Mutating a Minibinder Against Bacterioferritin

The target was bacterioferritin, a bacterial iron-storage protein: MQGDARVVEFLNEQLTAELTAINQYFLHAKMQENWGYTTLAAHTRHESIDEMRHAETLTDRILFLEGLPNLQRLFPLRIGESVAEQFRCDLQVEVEAIARLRRGSAHMRSVGDVTSAKIFEDILADEEQHVDYLETQLALIEAMGEQLYLQNVTTHPTAG

The starting design was a 63-residue minibinder: QTAEEIVDEFIDEIRELRRNGDLERLDSVFFRYFSRIRGNEDDSEDEKDEAFFAMWWAFLAAQ

Structure prediction before any mutation:
Amino acid sequence: MQGDARVVEFLNEQLTAELTAINQYFLHAKMQENWGYTTLAAHTRHESIDEMRHAETLTDRILFLEGLPNLQRLFPLRIGESVAEQFRCDLQVEVEAIARLRRGSAHMRSVGDVTSAKIFEDILADEEQHVDYLETQLALIEAMGEQLYLQNVTTHPTAG
Amino acid sequence: QTAEEIVDEFIDEIRELRRNGDLERLDSVFFRYFSRIRGNEDDSEDEKDEAFFAMWWAFLAAQ
Repeated sequence: MQGDARVVEFLNEQLTAELTAINQYFLHAKMQENWGYTTLAAHTRHESIDEMRHAETLTDRILFLEGLPNLQRLFPLRIGESVAEQFRCDLQVEVEAIARLRRGSAHMRSVGDVTSAKIFEDILADEEQHVDYLETQLALIEAMGEQLYLQNVTTHPTAG
Repeated sequence: QTAEEIVDEFIDEIRELRRNGDLERLDSVFFRYFSRIRGNEDDSEDEKDEAFFAMWWAFLAAQ
């Protein structure tokens, strides 16, 4: 099916953002693991995997619209040197994605591409949940301090 | 065929494309192997996720 050129452009721009987030969240997860925050690292790694599933959905839609998915472009990575900084960097990525998803879905509906708009809206909902998580973590750090916060995410040996 | 074996094939194909300067095909090759990883019934979801990260990092290094 031949897609609207601007729709394909929005899908590809969001794909670039998803691929950027995959790398950024993966590196943050590896840093957290290296620091011994294994519970936190597992959550951050799961967020990176969620972004890859978004990238798959966007790729499939671009191909369905006879567009060419672009995997060779990334936005600049924002790598934090502390857990709190990493949350702020990740929050910035998510806020920028939400703005793009809102603009893109509005355009998609304006040209009658309801299916692409639904894809953007479903991703938007996931990104809003991630923002809520990040804001909650940053609020906890502010309330108790980073050292005390990190004790709550330090690995406990499992029985198994 | 395991996800790990699929990743090894991907790495070999990407390496050949780089050697030949055929960088225009990198994206299509990535999608073909990605579909094979996700459709593999022999591996757990965790094994598929690890294969994805290995494939993705190799793809980035090829650029």

The site spanned two helical stretches of the target and a loop. It mixed nonpolar side chains, including F26, I49, M52 and the loop's L71, with the charged K30, R45, R53 and E56. The binder faced it with its second and third helices. All structures here were modeled, so every effect on binding is a prediction and not a measurement. Each design was made from, and compared with, the best one so far, called the baseline.

The first design, F30Y/F34Y, added hydroxyls to two rings on the binder's second helix. Both had rested on target M52, and F34 also on target E56. In simulations of the complex, the variant was predicted to bind less favorably than the baseline. Its placement was uncertain, but burying polar groups against methionine may have been costly.

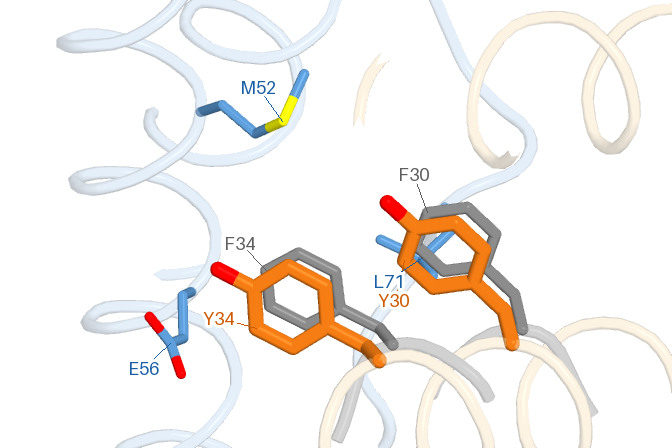
F30Y and F34Y near target M52, E56 and L71, with old side chains gray, new ones orange and target residues blue. Each close-up shows one of several predicted models, with close polar atoms joined by dashes; the text follows the consensus of the predictions, so the two can differ.

L60T replaced a third-helix leucine that only grazed target N23. Predicted binding became neither stronger nor weaker, and the baseline stayed. The threonine could not be placed reliably, though so marginal a contact probably left little to lose.

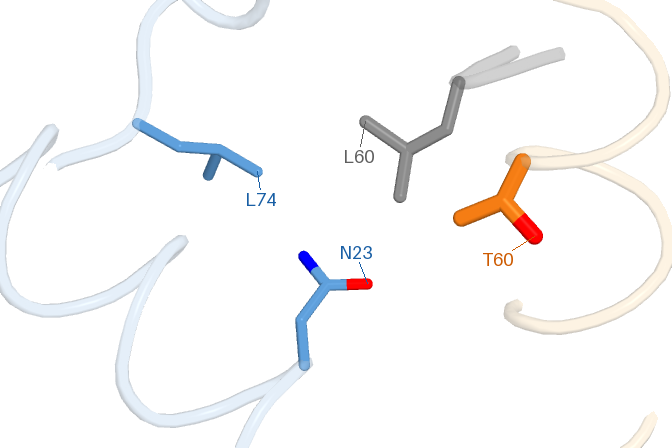
L60T beside target N23 and L74.

In F34A/E50Y/F52Y, binder F34 had lain against target M52 and E56, E50 had brushed target R45, and F52 had met target I22 and M52. The binder was predicted to hold the target less firmly. No dependable structure emerged. Alanine may have left a cavity, but either tyrosine could also have contributed.

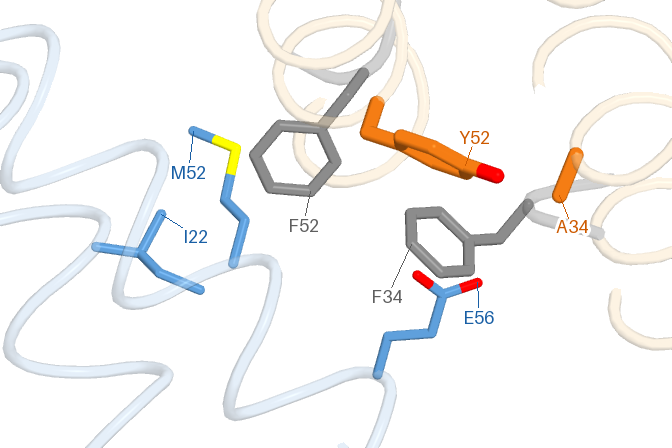
F52Y and F34A with target I22, M52 and E56.

F31E put a carboxylate on the second helix, where a ring had contacted target T59 and L71. The variant was computed to bind less favorably than the baseline. Its geometry was unresolved, but a charge would plausibly be a poor substitute for nonpolar contact with leucine.

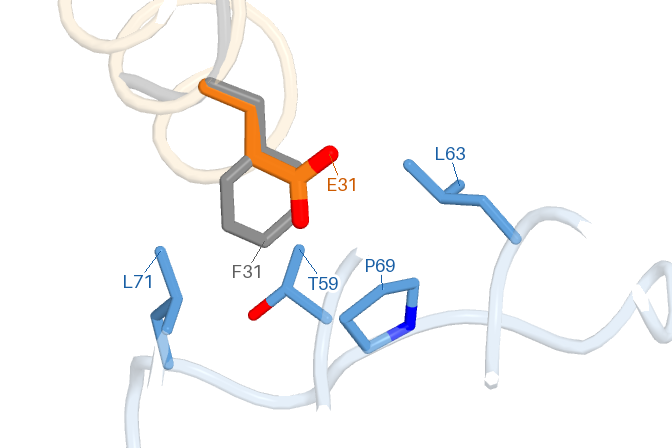
F31E, overlaid on the earlier design's pose, with target T59, L63, P69 and L71.

F34V/R38Y shrank the side chain lying on target M52 and E56 and removed a positive charge close to target R53. The predicted effect was weaker binding. The new contacts could not be established, though losing the F34 ring may have outweighed any relief from charge repulsion.

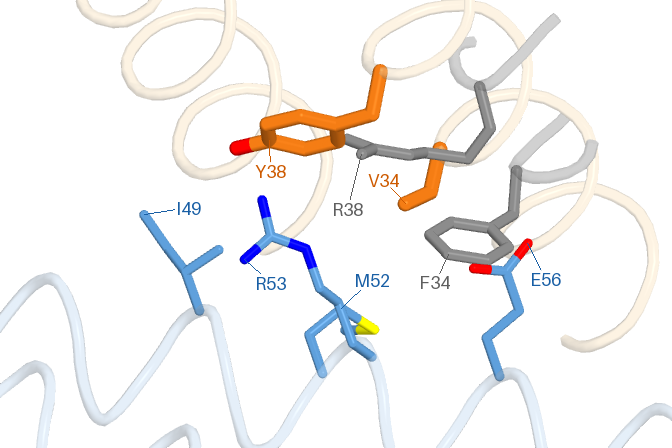
F34V and R38Y with target I49, M52, R53 and E56.

F53Q/Q63N changed a third-helix ring nestled among target F26, R45, S48 and I49, along with the binder's terminal residue, which touched target Q72. The binder was expected to hold the target less firmly. No clear arrangement was found, and the lost aromatic packing seemed the likelier cause, although neither mutation was tested alone.

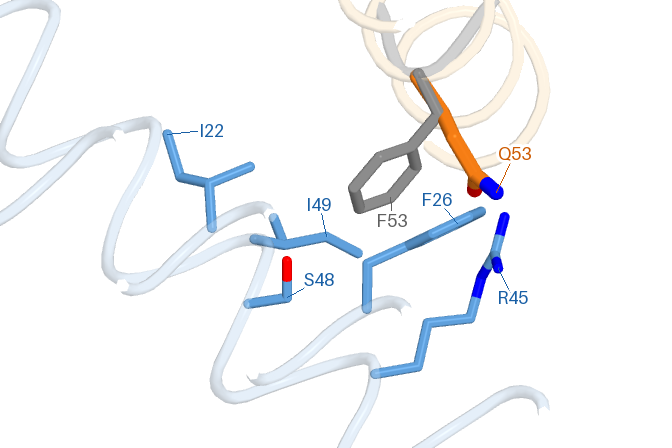
F53Q, overlaid on the earlier design's pose, with target I22, F26, R45, S48 and I49.

Next came E24Q/R38K/W57E. Binder E24 had no lasting target contact, R38 sat near the like charge of target R53, and W57 leaned on target F26. The variant was predicted to bind more favorably, and it became the baseline. K38 formed a salt bridge with target E56, and E57 formed one with target K30 while still touching F26. Q24 remained unengaged. Elsewhere, binder F34, F53 and L60 gained contact with target R53, K30 and F26, respectively, while binder F52 left target M52. Better charge pairing probably explained the gain.

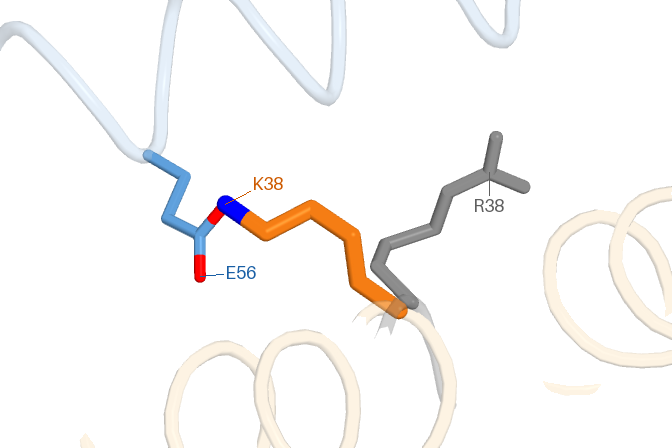
R38K and target E56, with the old binder overlaid on the new pose.

F34D/E57M/L60A replaced the ring spanning target M52, R53 and E56, the glutamate paired with target K30, and the leucine on target F26. Predicted binding became far weaker. The complex could not be modeled with confidence, but the mutations plausibly sacrificed both packing and a salt bridge while bringing an acid near target E56.

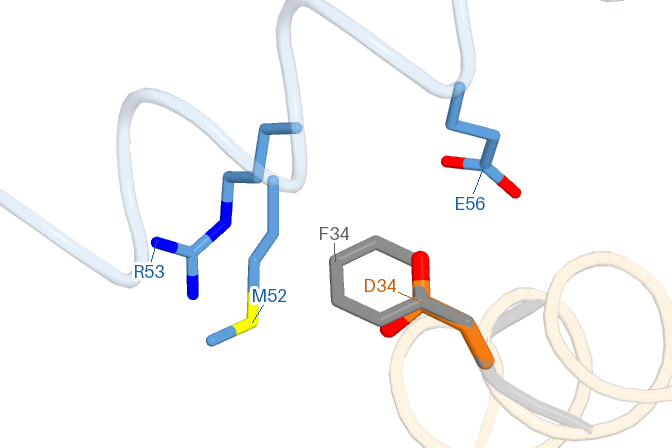
F34D, overlaid on the earlier design's pose, with target M52, R53 and E56.

E57R reversed the charge of the binder residue that touched target F26 and paired with K30. The binder was predicted to hold the target less firmly. Although the arginine's position was uncertain, attraction to the lysine had presumably given way to repulsion.

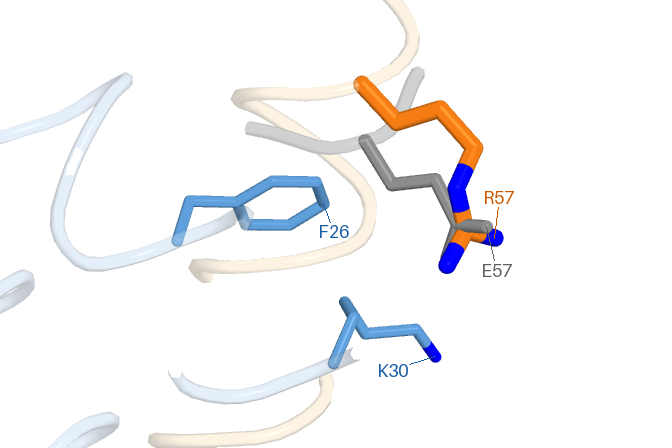
E57R beside target F26 and K30.

K38R restored the original arginine where lysine had paired with target E56. The variant was computed to bind about as favorably as the baseline, so lysine was retained. Arginine made the same salt bridge and also lay against target R53. Either base evidently served, suggesting that the earlier gain owed more to W57E or E24Q than to R38K.

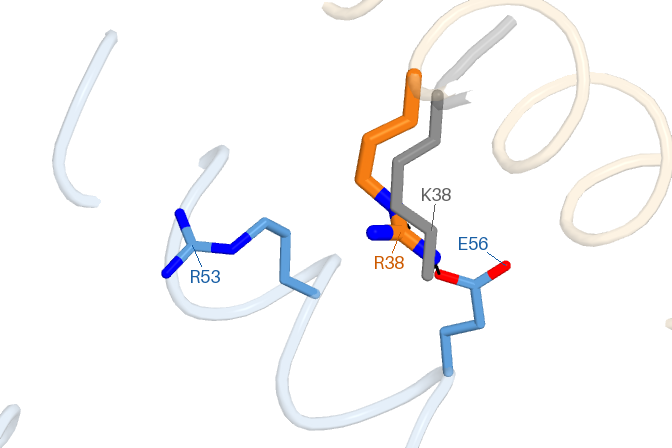
K38R beside target R53 and E56.

E45F/F52Y/E57D altered the third helix, where E45 had skimmed target R53, F52 had rested on target I49, and E57 had met target F26 and K30. The expected effect was weaker binding. F45 made no stable contact, while Y52 and D57 kept their predecessors' partners. These small differences did not clearly explain the loss.

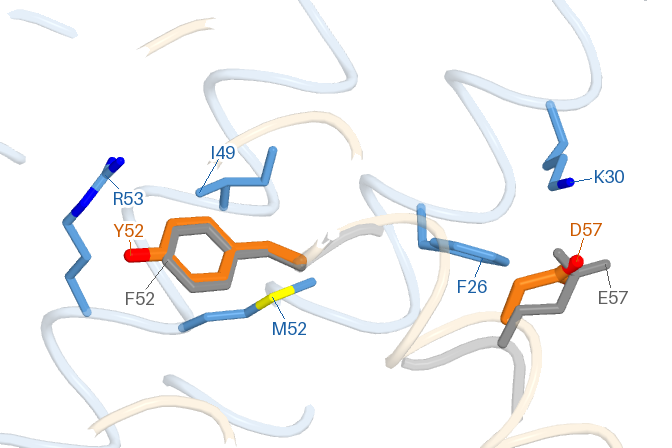
F52Y and E57D with target F26, K30, I49, M52 and R53.

In F30Y/F34L/E57Q, binder F30 had scarcely reached target M52, F34 had covered target M52, R53 and E56, and E57 had paired with target K30. The binder was computed to hold the target far less firmly. There was no trustworthy structure to inspect, but glutamine cannot form a salt bridge, and leucine may have covered the target helix less well than a flat ring.

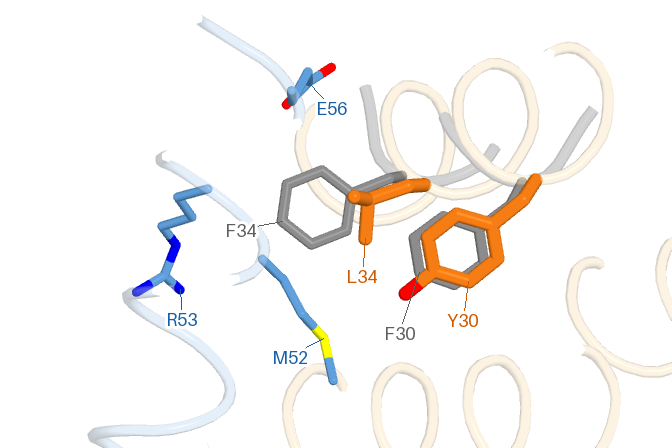
F34L and F30Y with target M52, R53 and E56.

F31L exchanged the ring now contacting target A55, E56 and L71 for a smaller nonpolar side chain. In simulations, the variant was predicted to bind less favorably than the baseline, with no well-defined placement. Taken with F31E, this suggested that the position needed phenylalanine's size or shape as well as its hydrophobicity.

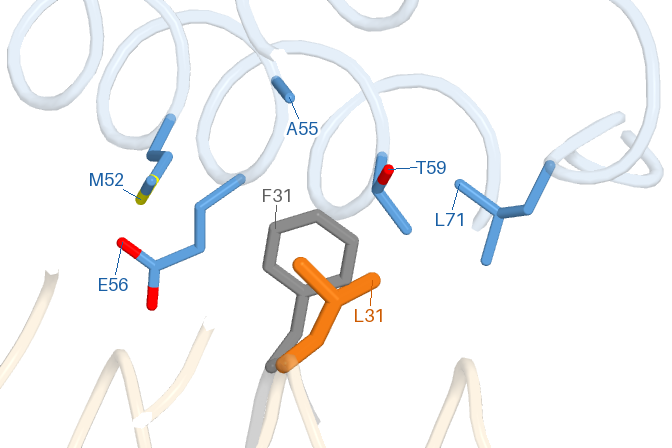
F31L with target M52, A55, E56, T59 and L71.

F53W enlarged the ring seated among target F26, K30, R45 and I49. Predicted binding became far stronger, and this design became the baseline. Tryptophan kept those neighbors and also reached target A29. Its broader indole ring probably filled a hollow that phenylalanine had only partly occupied.

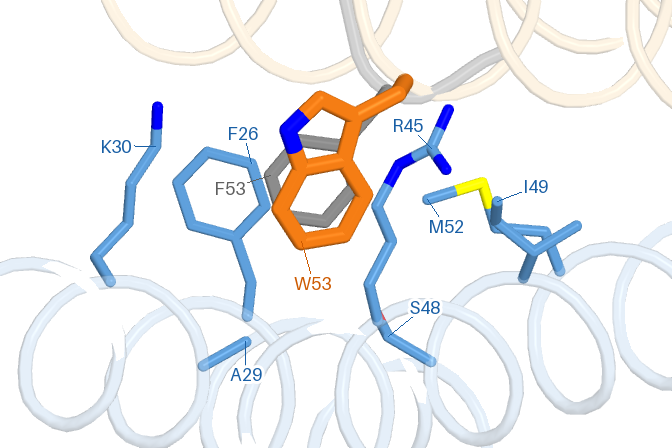
F53W among target F26, A29, K30, R45, S48, I49 and M52.

D27S/E50D/F52W changed binder residues that had, respectively, rested on target L71, grazed R45 and lain against I49. The binder was predicted to hold the target more firmly, and all three mutations were carried forward. S27 stayed on target L71, D50 formed a salt bridge with target R45, and W52 extended across target I49 and R53. The shorter acid and the wider ring may both have helped, but their effects were not separated.

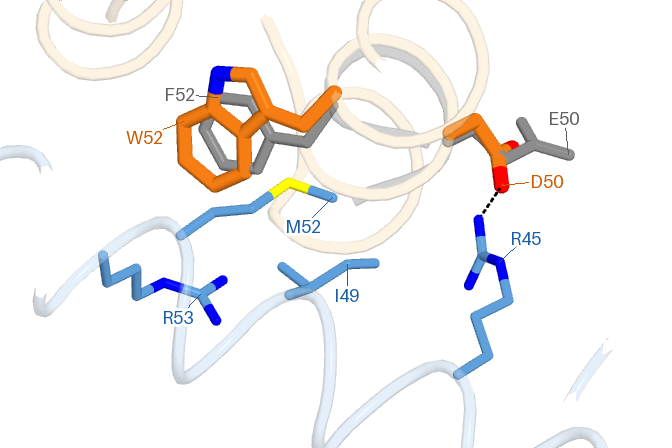
F52W and E50D with target R45, I49, M52 and R53.

S28M/A54E replaced a second-helix serine that just reached target L71 and a third-helix alanine with no persistent target contact. The variant was computed to bind more favorably and became the baseline. M28 settled against target L71, while E54 found no steady partner. Nearby, binder L23 met target Q72, and binder Q24 hydrogen-bonded to the backbone of target P69 and L71. Methionine may have seated the helix against the loop, though a contribution from A54E could not be excluded.

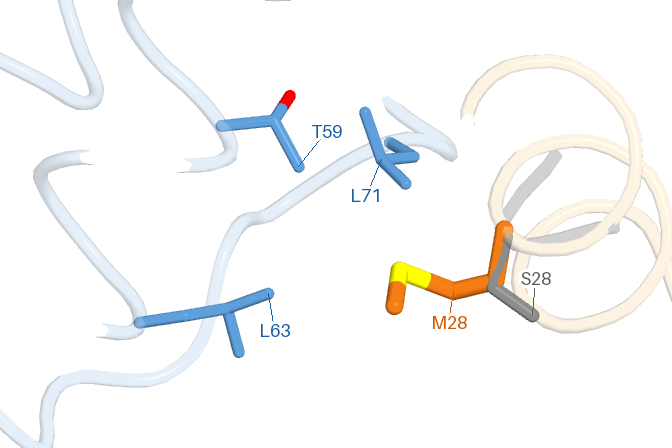
S28M with target T59, L63 and L71.

Q24I/F31Q/W53V changed the amide bonded to the target's loop backbone, the ring among target L19, A55, E56 and L71, and the indole among target F26, A29, R45, S48 and I49. The predicted effect was far weaker binding. No reliable complex emerged, but isoleucine lacks a hydrogen-bonding side chain, and neither glutamine nor valine was likely to replace an aromatic surface.

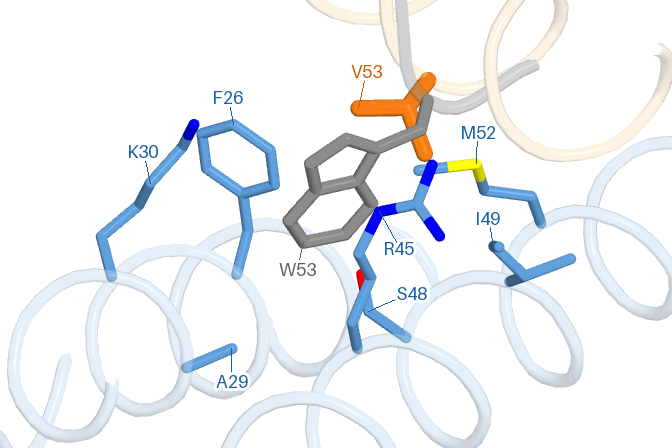
W53V among target F26, A29, K30, R45, S48, I49 and M52.

The best design overall carried E24Q/D27S/S28M/R38K/E50D/F52W/F53W/A54E/W57E. Its interface was modeled with confidence, and it was predicted to bind far more favorably than the starting design.

Its sequence was: QTAEEIVDEFIDEIRELRRNGDLQRLSMVFFRYFSRIKGNEDDSEDEKDDAWWEMWEAFLAAQ

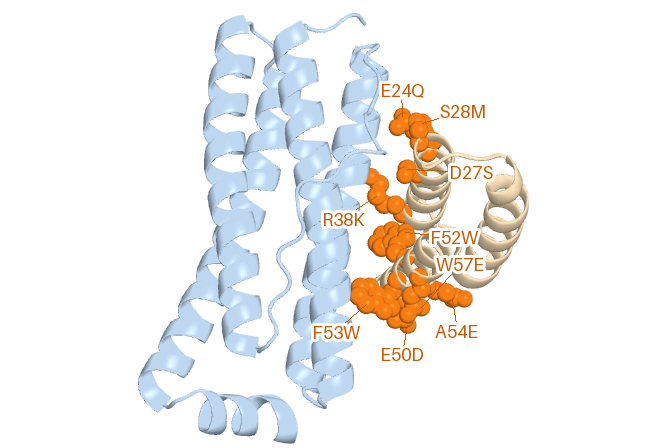
The final complex, with the target pale blue, the binder pale orange and side chains that differ from the start as orange spheres.

Against this target, the predictions favored a binder with a broad aromatic center. The clearest gain came from tryptophan at position 53, against target F26, A29 and I49. Phenylalanine was preferred at 31, beside target L71, and apparently at 34, over target M52, although F34 was only ever changed alongside other residues. Binder W52 and W56 completed this surface, the first introduced with other mutations and the second never varied.

Around that center, the predictions favored complementary charges: glutamate at binder position 57 for target K30, lysine or arginine at 38 for target E56, and possibly aspartate at 50 for target R45. At the target loop, the best design used a nonpolar M28 for packing and the polar Q24 and S27 for hydrogen bonds to the backbone. The changes to avoid, on this computed evidence, were smaller or more polar side chains at binder positions 31, 34 and 53, and removal or reversal of the negative charge at 57.